Biochemist: The target is a bacterial histidine phosphatase family protein.

Target sequence: MSEQENHEQVEKFYFVRHGQTHANLSNLAAGAGWDVELNETGIAQARHLAESAALQACIGVKTICVSPMLRARQTAESLNHVLKAETVTVDDLREWHLGEWEKRAWSELPDLFLPDSNPPGGEAQIEFGMRVNQGLQKALSNPGPVLIVAHGGVWHAITKILQIEHGHIANCQLKEVRRAHKNAAWAVV

Starting minibinder: SSFTPRERRILEKFRDLAIEARDAGDEISLGRLIRLALSSSNPHYRAAGQAVKDGDWARLERIVAL

The predicted pose of the binder on its target:
Amino acid sequence: MSEQENHEQVEKFYFVRHGQTHANLSNLAAGAGWDVELNETGIAQARHLAESAALQACIGVKTICVSPMLRARQTAESLNHVLKAETVTVDDLREWHLGEWEKRAWSELPDLFLPDSNPPGGEAQIEFGMRVNQGLQKALSNPGPVLIVAHGGVWHAITKILQIEHGHIANCQLKEVRRAHKNAAWAVV
Amino acid sequence: SSFTPRERRILEKFRDLAIEARDAGDEISLGRLIRLALSSSNPHYRAAGQAVKDGDWARLERIVAL
């Protein structure tokens, strides 16, 4: 980039959803109240992503901002064997606190992303959204490019916050999020 | 009051974050907070979001104080 055109520099960050856990495999709710670890598939997914062309495109990442949850930390550790970036734990990027819904089958629970989701003993949807917005601000204040390693609920909240197309994000799927400049709209690449 | 304790805590947090964003001149963060509140099915959160969107900070304080 030109030294005289800093205001036109593309801003970007990357996002990875943690690898598979037994909760994912069994379709059980795992929010901030259940610190479930990666299963064998999840460990293999993280290792595969670390060796992938997709992660090679991120080799310039300066900071990994990781959720404090074990499943996210395990995933980030695998990726950082390759990236060798500074790791910062961002507490506000932990999954939606699901309270009494934790460990229950999703088939028994209301759709979490309907507008009035309010898990008893957990976080209301607006509380979660406000917290993730703070977490995103903290993550992006670190030296960039930043890689966020977090959760499916956090990804959904970020897409709403940034008004970008909400796509499904699979375990260990990498997303690139960019904007042309600080006042431009964000987009998933 | 017409709010549950949880609703009051949420409204107070929303107000505080909105004021912080306003005072910092962070129009992007303020816009994000407004959209979060306006997308809620809870009419109190929508009313608070609308007050901030309208720039009516006195109305926001009245809503939170109910």

Structural biologist: All the structures and outcomes we discuss are computed predictions, plausible but unverified by measurement.

Biochemist: Leu36, in the binder's second helix, rests against the target's Gly129 and Met130. Does Leu36 to Thr make a stronger or weaker binder than our template, the starting design?

Structural biologist: A far weaker one, by prediction. No reliable pose emerges, but threonine is probably too short and polar to cover this nonpolar patch.

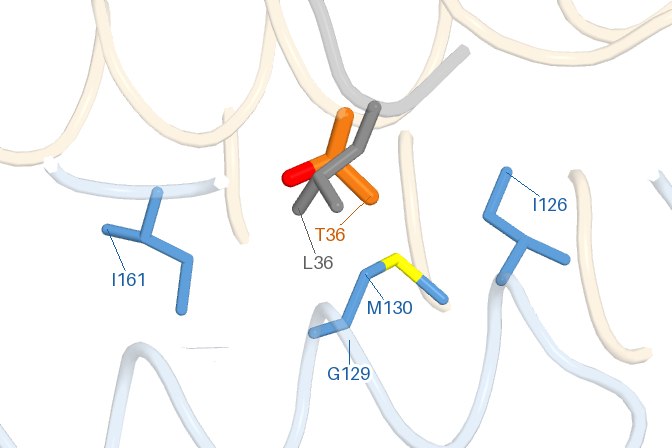
Leu36 to Thr, with the old side chain gray, the new one orange, and target residues Ile126, Gly129, Met130 and Ile161 blue. The close-ups each come from a single predicted structure, whose polar contacts are dashed; the text follows the consensus of the predictions, so the two can differ.

Biochemist: Tyr45, in the binder's third helix, touches the target's Ile126. How does Tyr45 to Met compare with the template in affinity?

Structural biologist: It is predicted to fall short. Methionine still reaches Ile126, but a flexible chain may cover it less well than a broad ring.

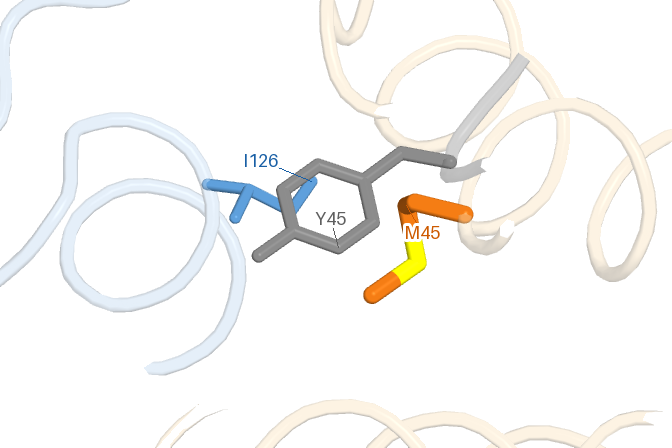
Tyr45 to Met, with target Ile126.

Biochemist: Phe14, in the binder's first helix, lies against the target's Met130. Is Phe14 to Asn favourable or unfavourable for binding?

Structural biologist: Strongly unfavourable, as modelled. The binder cannot be placed with confidence. A small amide presumably cannot replace the ring's hydrophobic surface.

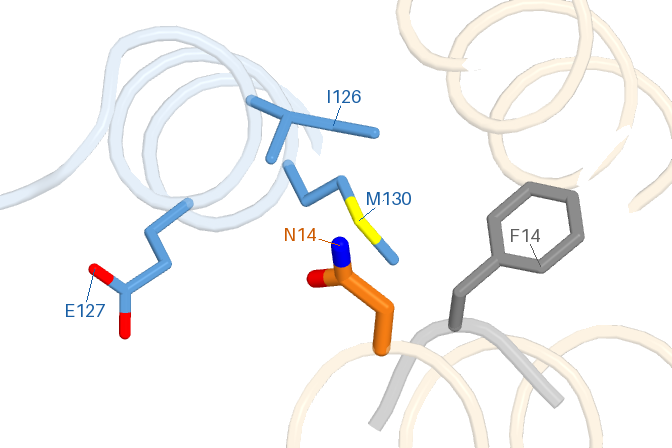
Phe14 to Asn, with target Ile126, Glu127 and Met130.

Biochemist: Arg35, in the binder's second helix, hydrogen-bonds to the target's Ile161 backbone and to Gln163, which it also leans against. What should Arg35 to Pro do to complex formation?

Structural biologist: It is predicted to be disfavoured. Proline touches Gln163 but loses the hydrogen bonds. Binder Ile10 and Leu36 gain contact with target Ile126 and Ile161 respectively, while binder Arg32 sits near the target's like-charged Arg179. That repulsion, or proline's tendency to disrupt helices, may be responsible.

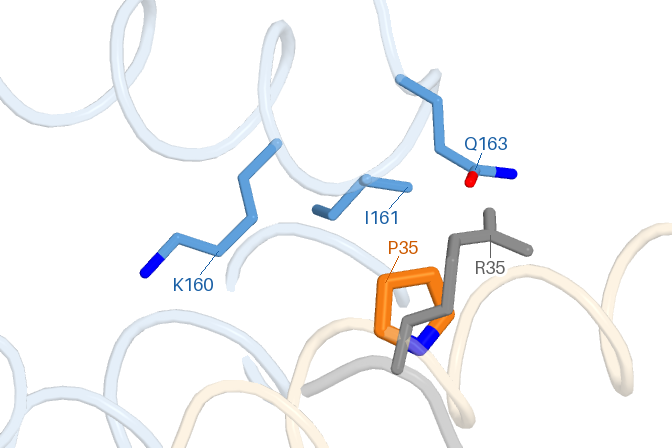
Arg35 to Pro, with target Lys160, Ile161 and Gln163.

Biochemist: Back at the binder's contact with target Ile126, is the Tyr45 to Leu variant stronger or weaker than the template?

Structural biologist: Weaker, the prediction says. Its pose is too uncertain to assign contacts, though losing the flat ring is again a plausible cause.

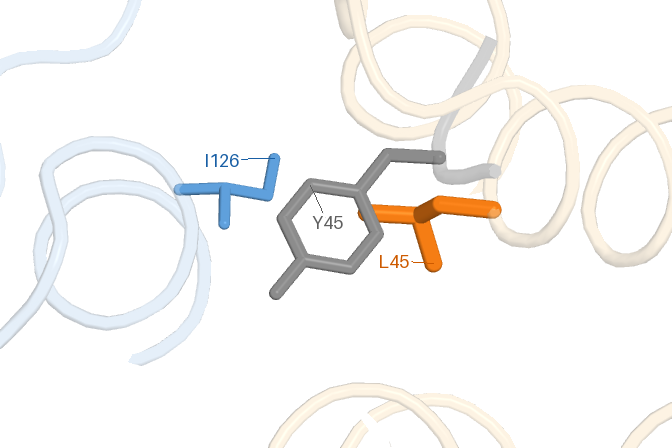
Tyr45 to Leu, with target Ile126.

Biochemist: Phe3, in a loop near the binder's N terminus, has no lasting contact with the target. How does Phe3 to Asn compare in affinity?

Structural biologist: It is predicted to outperform the template, and so replaces it. Asparagine makes no steady contact either, so the interface does not explain the gain.

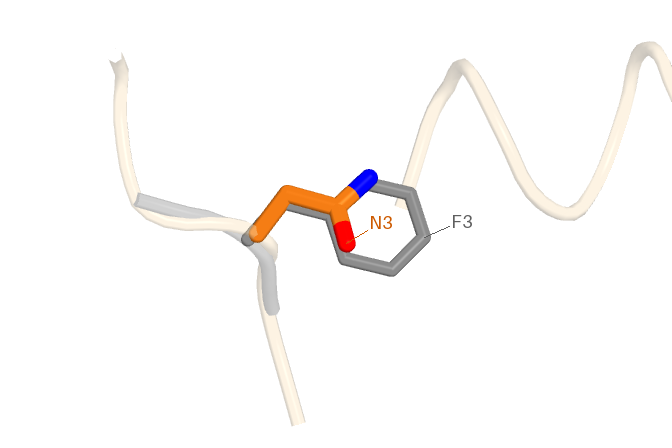
Phe3 to Asn, with no target residue close enough to be drawn.

Biochemist: With Asn3 in place, is Arg35 to Ile favourable or unfavourable, given the arginine's hydrogen bonds to target Ile161 and Gln163?

Structural biologist: Neither; it looks neutral in the prediction, and the template keeps arginine. Isoleucine loses those bonds but rests against Gln163, and binder Leu36 gains contact with Ile161. Nonpolar packing may make up the difference.

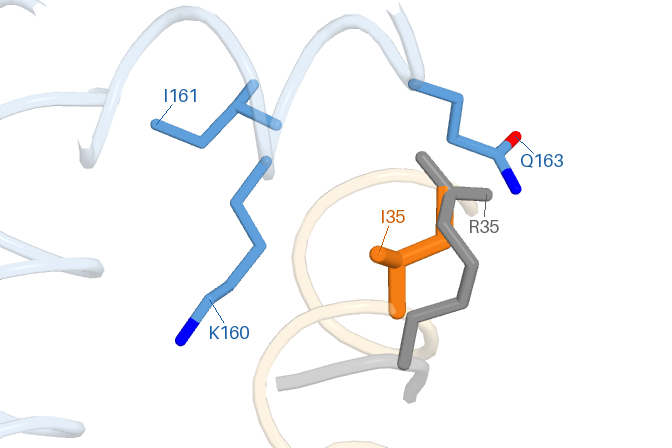
Arg35 to Ile, with target Lys160, Ile161 and Gln163.

Biochemist: Ile10, in the binder's first helix, sits against the target's Glu127. What do you expect of Ile10 to Met for complex formation?

Structural biologist: It is predicted to be strongly disfavoured, with no dependable pose. Both residues are hydrophobic, so isoleucine's compact, branched shape may be what matters.

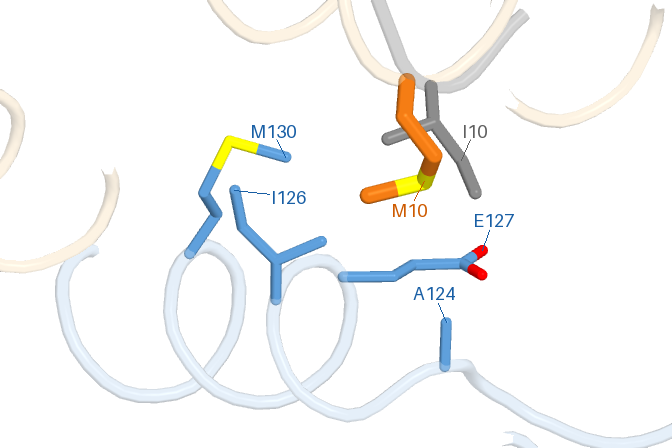
Ile10 to Met, with target Ala124, Ile126, Glu127 and Met130.

Biochemist: Tyr45 to Ile swaps the binder's ring on target Ile126 for a branched chain. A stronger binder or a weaker one?

Structural biologist: A weaker one, as computed. Ile45 keeps the contact, and binder Ile10 also reaches Ile126. Methionine, leucine and isoleucine all fall short, suggesting that tyrosine's ring or hydroxyl offers something beyond hydrophobicity.

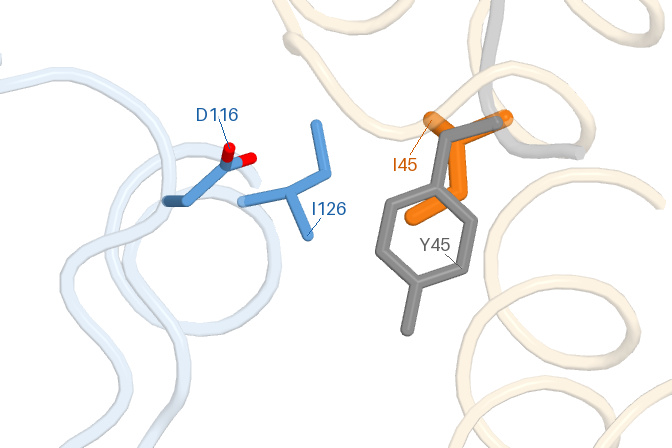
Tyr45 to Ile, with target Asp116 and Ile126.

Biochemist: Ser40, in the loop after the binder's second helix, hydrogen-bonds to the target's Asp116. How does Ser40 to Gln compare with the template?

Structural biologist: Its predicted affinity is higher, and the edit is carried forward. Glutamine hydrogen-bonds to target Gln125 instead and lies against target Ile126. Binder Ile10 and Leu36 also meet Ile126, while binder Leu33 leaves target Met130. The longer side chain probably helps enclose Ile126 while finding a polar partner for its tip.

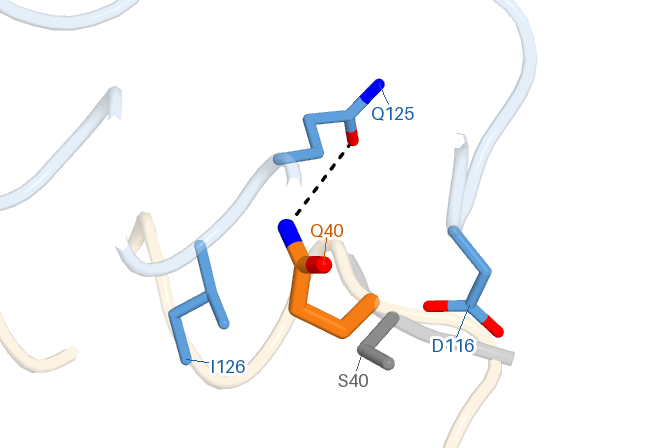
Ser40 to Gln, with target Asp116, Gln125 and Ile126.

Biochemist: Lys13, in the binder's first helix, touches the target's Met130. Is Lys13 to Thr favourable for binding or not?

Structural biologist: Unfavourable, by prediction. Threonine still touches Met130, but binder Gln40 loses its hydrogen bond to target Gln125. Lysine's long hydrocarbon stem may cover the methionine better, and threonine generally suits helices less.

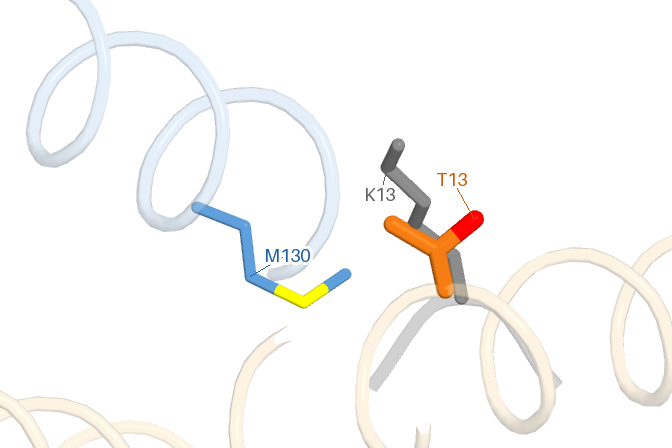
Lys13 to Thr, with target Met130.

Biochemist: The binder's Ile10 now contacts both Ile126 and Glu127 on the target. How should Ile10 to Arg affect complex formation?

Structural biologist: It is predicted to be heavily disfavoured, and no trustworthy pose results. Although arginine could in principle pair with Glu127, it probably shares methionine's problem of being too long for a snug site.

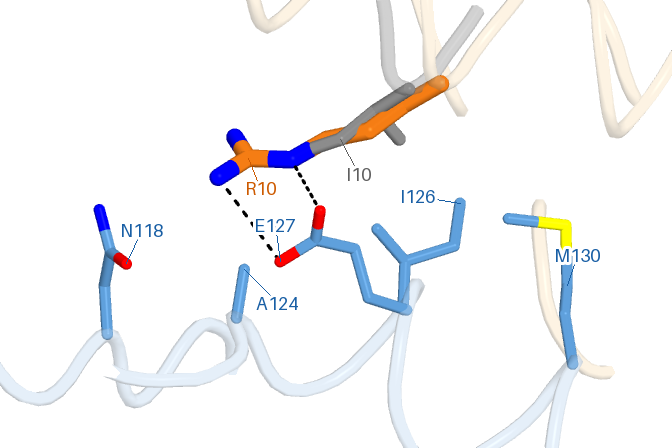
Ile10 to Arg, with target Asn118, Ala124, Ile126, Glu127 and Met130.

Biochemist: The template's Leu36 covers target Ile126, Gly129 and Met130. Does Leu36 to Tyr strengthen or weaken binding?

Structural biologist: It is expected to weaken it greatly. Tyrosine keeps Ile126 and Gly129 but trades Met130 for target Lys160 and Ile161, and binder Ser39 gains a hydrogen bond to Lys160. Despite the added contacts, the ring may be too bulky to let the helix settle closely over the glycine.

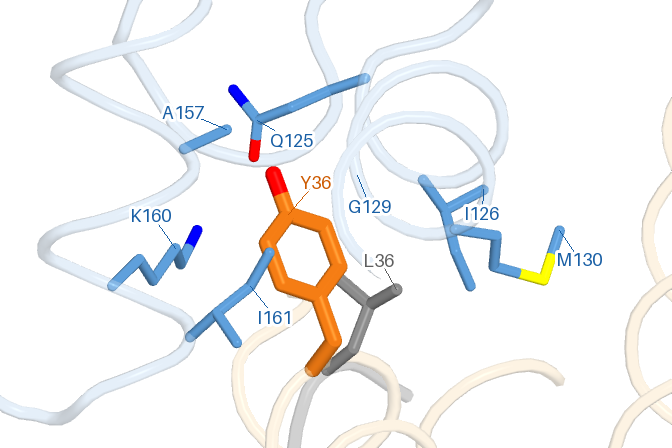
Leu36 to Tyr, with target residues including Ile126, Gly129, Met130, Lys160 and Ile161.

Biochemist: Binder Arg35 still bonds to target Ile161 and Gln163. Where does the affinity of Arg35 to Thr stand against the template?

Structural biologist: Far below it, as modelled. Threonine touches Gln163 without the hydrogen bonds. Binder Arg6 and Gln40 lose their bonds to target Asn118 and Gln125 respectively, though binder Asp26 gains one to target Gln137. Since isoleucine is tolerated in an earlier template, threonine may lack both arginine's reach and enough nonpolar surface to compensate.

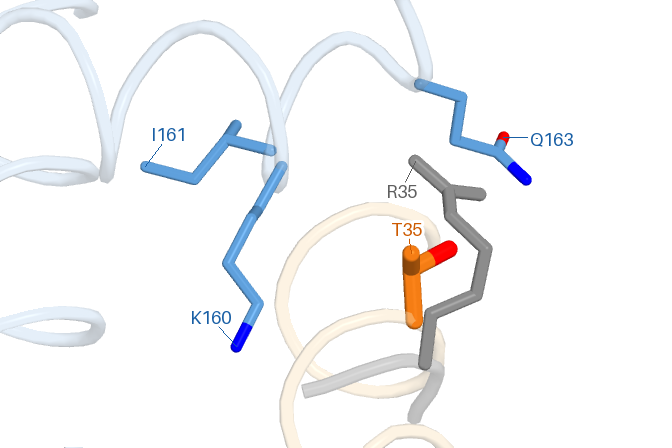
Arg35 to Thr, with target Lys160, Ile161 and Gln163.

Biochemist: Phe14 to Leu changes the binder's ring against target Met130. Favourable or unfavourable?

Structural biologist: Unfavourable, the prediction says. Leucine keeps that contact and binder Arg9 gains a salt bridge with target Glu127, but binder Arg6 and Arg32 let go of target Asn118 and Asn133 respectively. Taken with the asparagine variant, this suggests that both size and hydrophobicity count here.

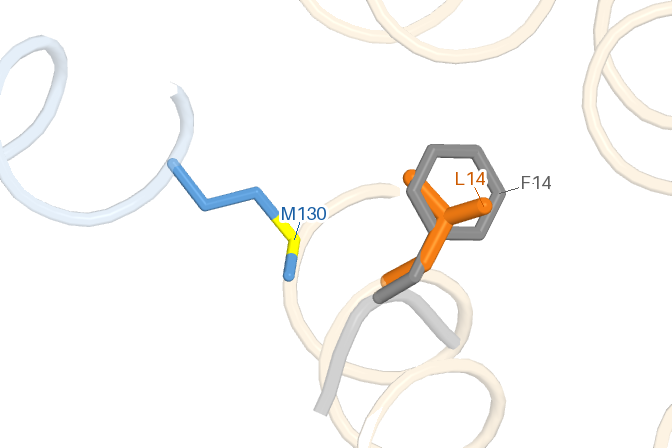
Phe14 to Leu, with target Met130.

Biochemist: What would Leu36 to Phe do to complex formation, at the binder position over target Ile126, Gly129 and Met130?

Structural biologist: It is predicted to be strongly disfavoured. Phenylalanine keeps only Gly129 of those and adds target Ile161. Binder Leu33 regains Met130, while binder Ile10 loses Ile126. Both aromatic replacements fare badly, which points to ring bulk more than to tyrosine's hydroxyl.

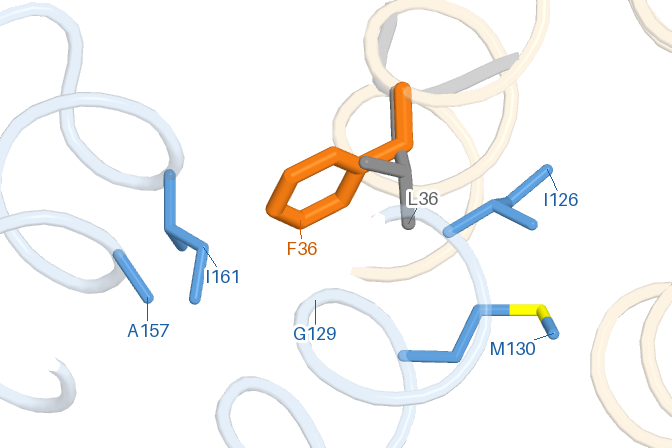
Leu36 to Phe, with target Ile126, Gly129, Met130, Ala157 and Ile161.

Biochemist: Arg32, in the binder's second helix, lies against the target's Asn133 and Ile161. Is the Arg32 to Phe variant stronger or weaker than the template?

Structural biologist: Far stronger by prediction, and it becomes the template. The ring keeps both contacts and adds target Gly129 and Lys160. Binder Ile28 now touches Ile161, and binder Asp26 and Ser29 gain hydrogen bonds to target Gln137 and Asn133 respectively. Binder Arg6 loses target Asn118, and binder Leu36 loses target Met130. A rigid, uncharged ring probably fills this largely nonpolar site better than arginine.

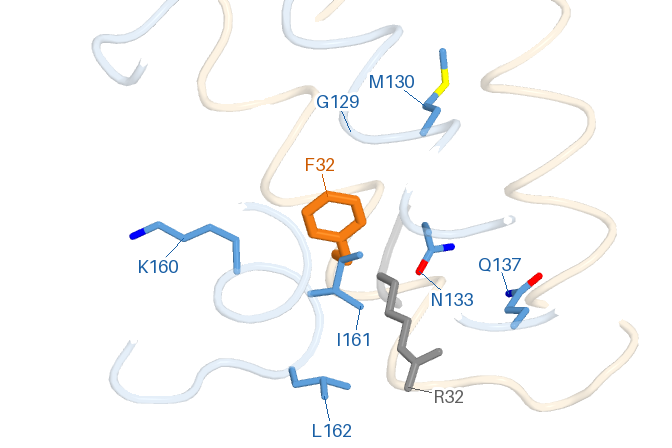
Arg32 to Phe, with target residues including Gly129, Asn133, Lys160 and Ile161.

Biochemist: Ile28, in the same binder helix, now rests on target Ile161. How does Ile28 to Phe compare in affinity?

Structural biologist: It is predicted to fall short of the template. The ring reaches target Leu162 as well as Ile161, and binder Leu33 and Leu36 regain target Met130, but binder Arg35 loses its hydrogen bond to target Gln163. The extra bulk may shift the helix from its preferred position.

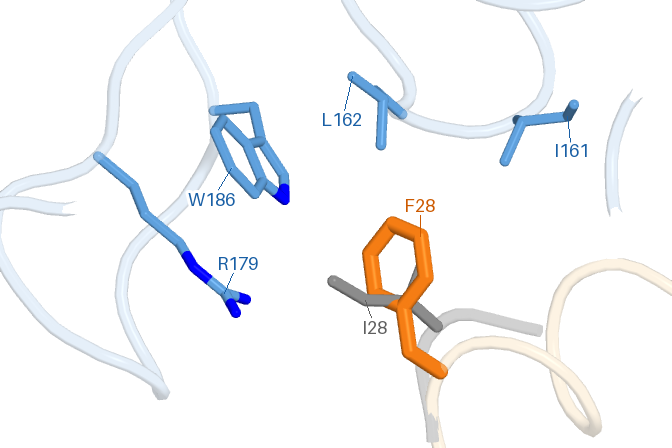
Ile28 to Phe, with target Ile161, Leu162, Arg179 and Trp186.

Biochemist: Which variant ranks best overall?

Structural biologist: The one combining Phe3 to Asn, Ser40 to Gln and Arg32 to Phe. It is predicted to bind far better than the starting design, and its interface is modelled with confidence.

Its sequence: SSNTPRERRILEKFRDLAIEARDAGDEISLGFLIRLALSQSNPHYRAAGQAVKDGDWARLERIVAL

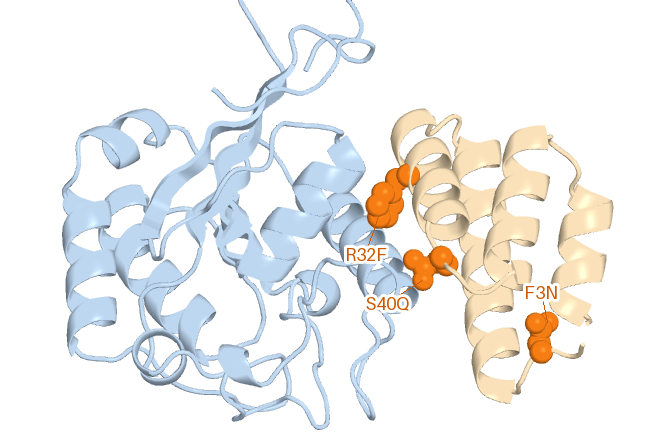
The whole final complex, with the target pale blue, the binder pale orange and the side chains that differ from the start as orange spheres.

Biochemist: So what does this target want from a binder?

Structural biologist: The predictions favour closely fitted nonpolar cover over the target's Ile126, Gly129, Met130 and Ile161. On the binder, that means aromatic rings at Phe14, Phe32 and Tyr45, medium-sized branched chains at Ile10, Ile28 and Leu36, and a long side chain at Lys13, which joins Leu17 against the target's methionine.

Around that core, they favour polar groups with reach: binder Gln40 bonds to target Gln125, and binder Arg35 to target Gln163 and the nearby backbone, although isoleucine does about as well at position 35. Binder Arg6 pairs with target Glu127, binder Asp26 and Ser29 with target Gln137, and binder Ser41 with target Asp116, but no variant tests those positions directly. Away from the interface, asparagine is preferred to phenylalanine at binder position 3.

The binder edits predicted to be most worth avoiding are long chains at position 10, a small polar residue at 14, 35 or 36, and an aromatic ring at 36. Proline at 35, threonine at 13, phenylalanine at 28 and aliphatic replacements at 14 or 45 also carry a cost. Size appears to need matching site by site, since the phenylalanine favoured at position 32 is disfavoured one helical turn to either side.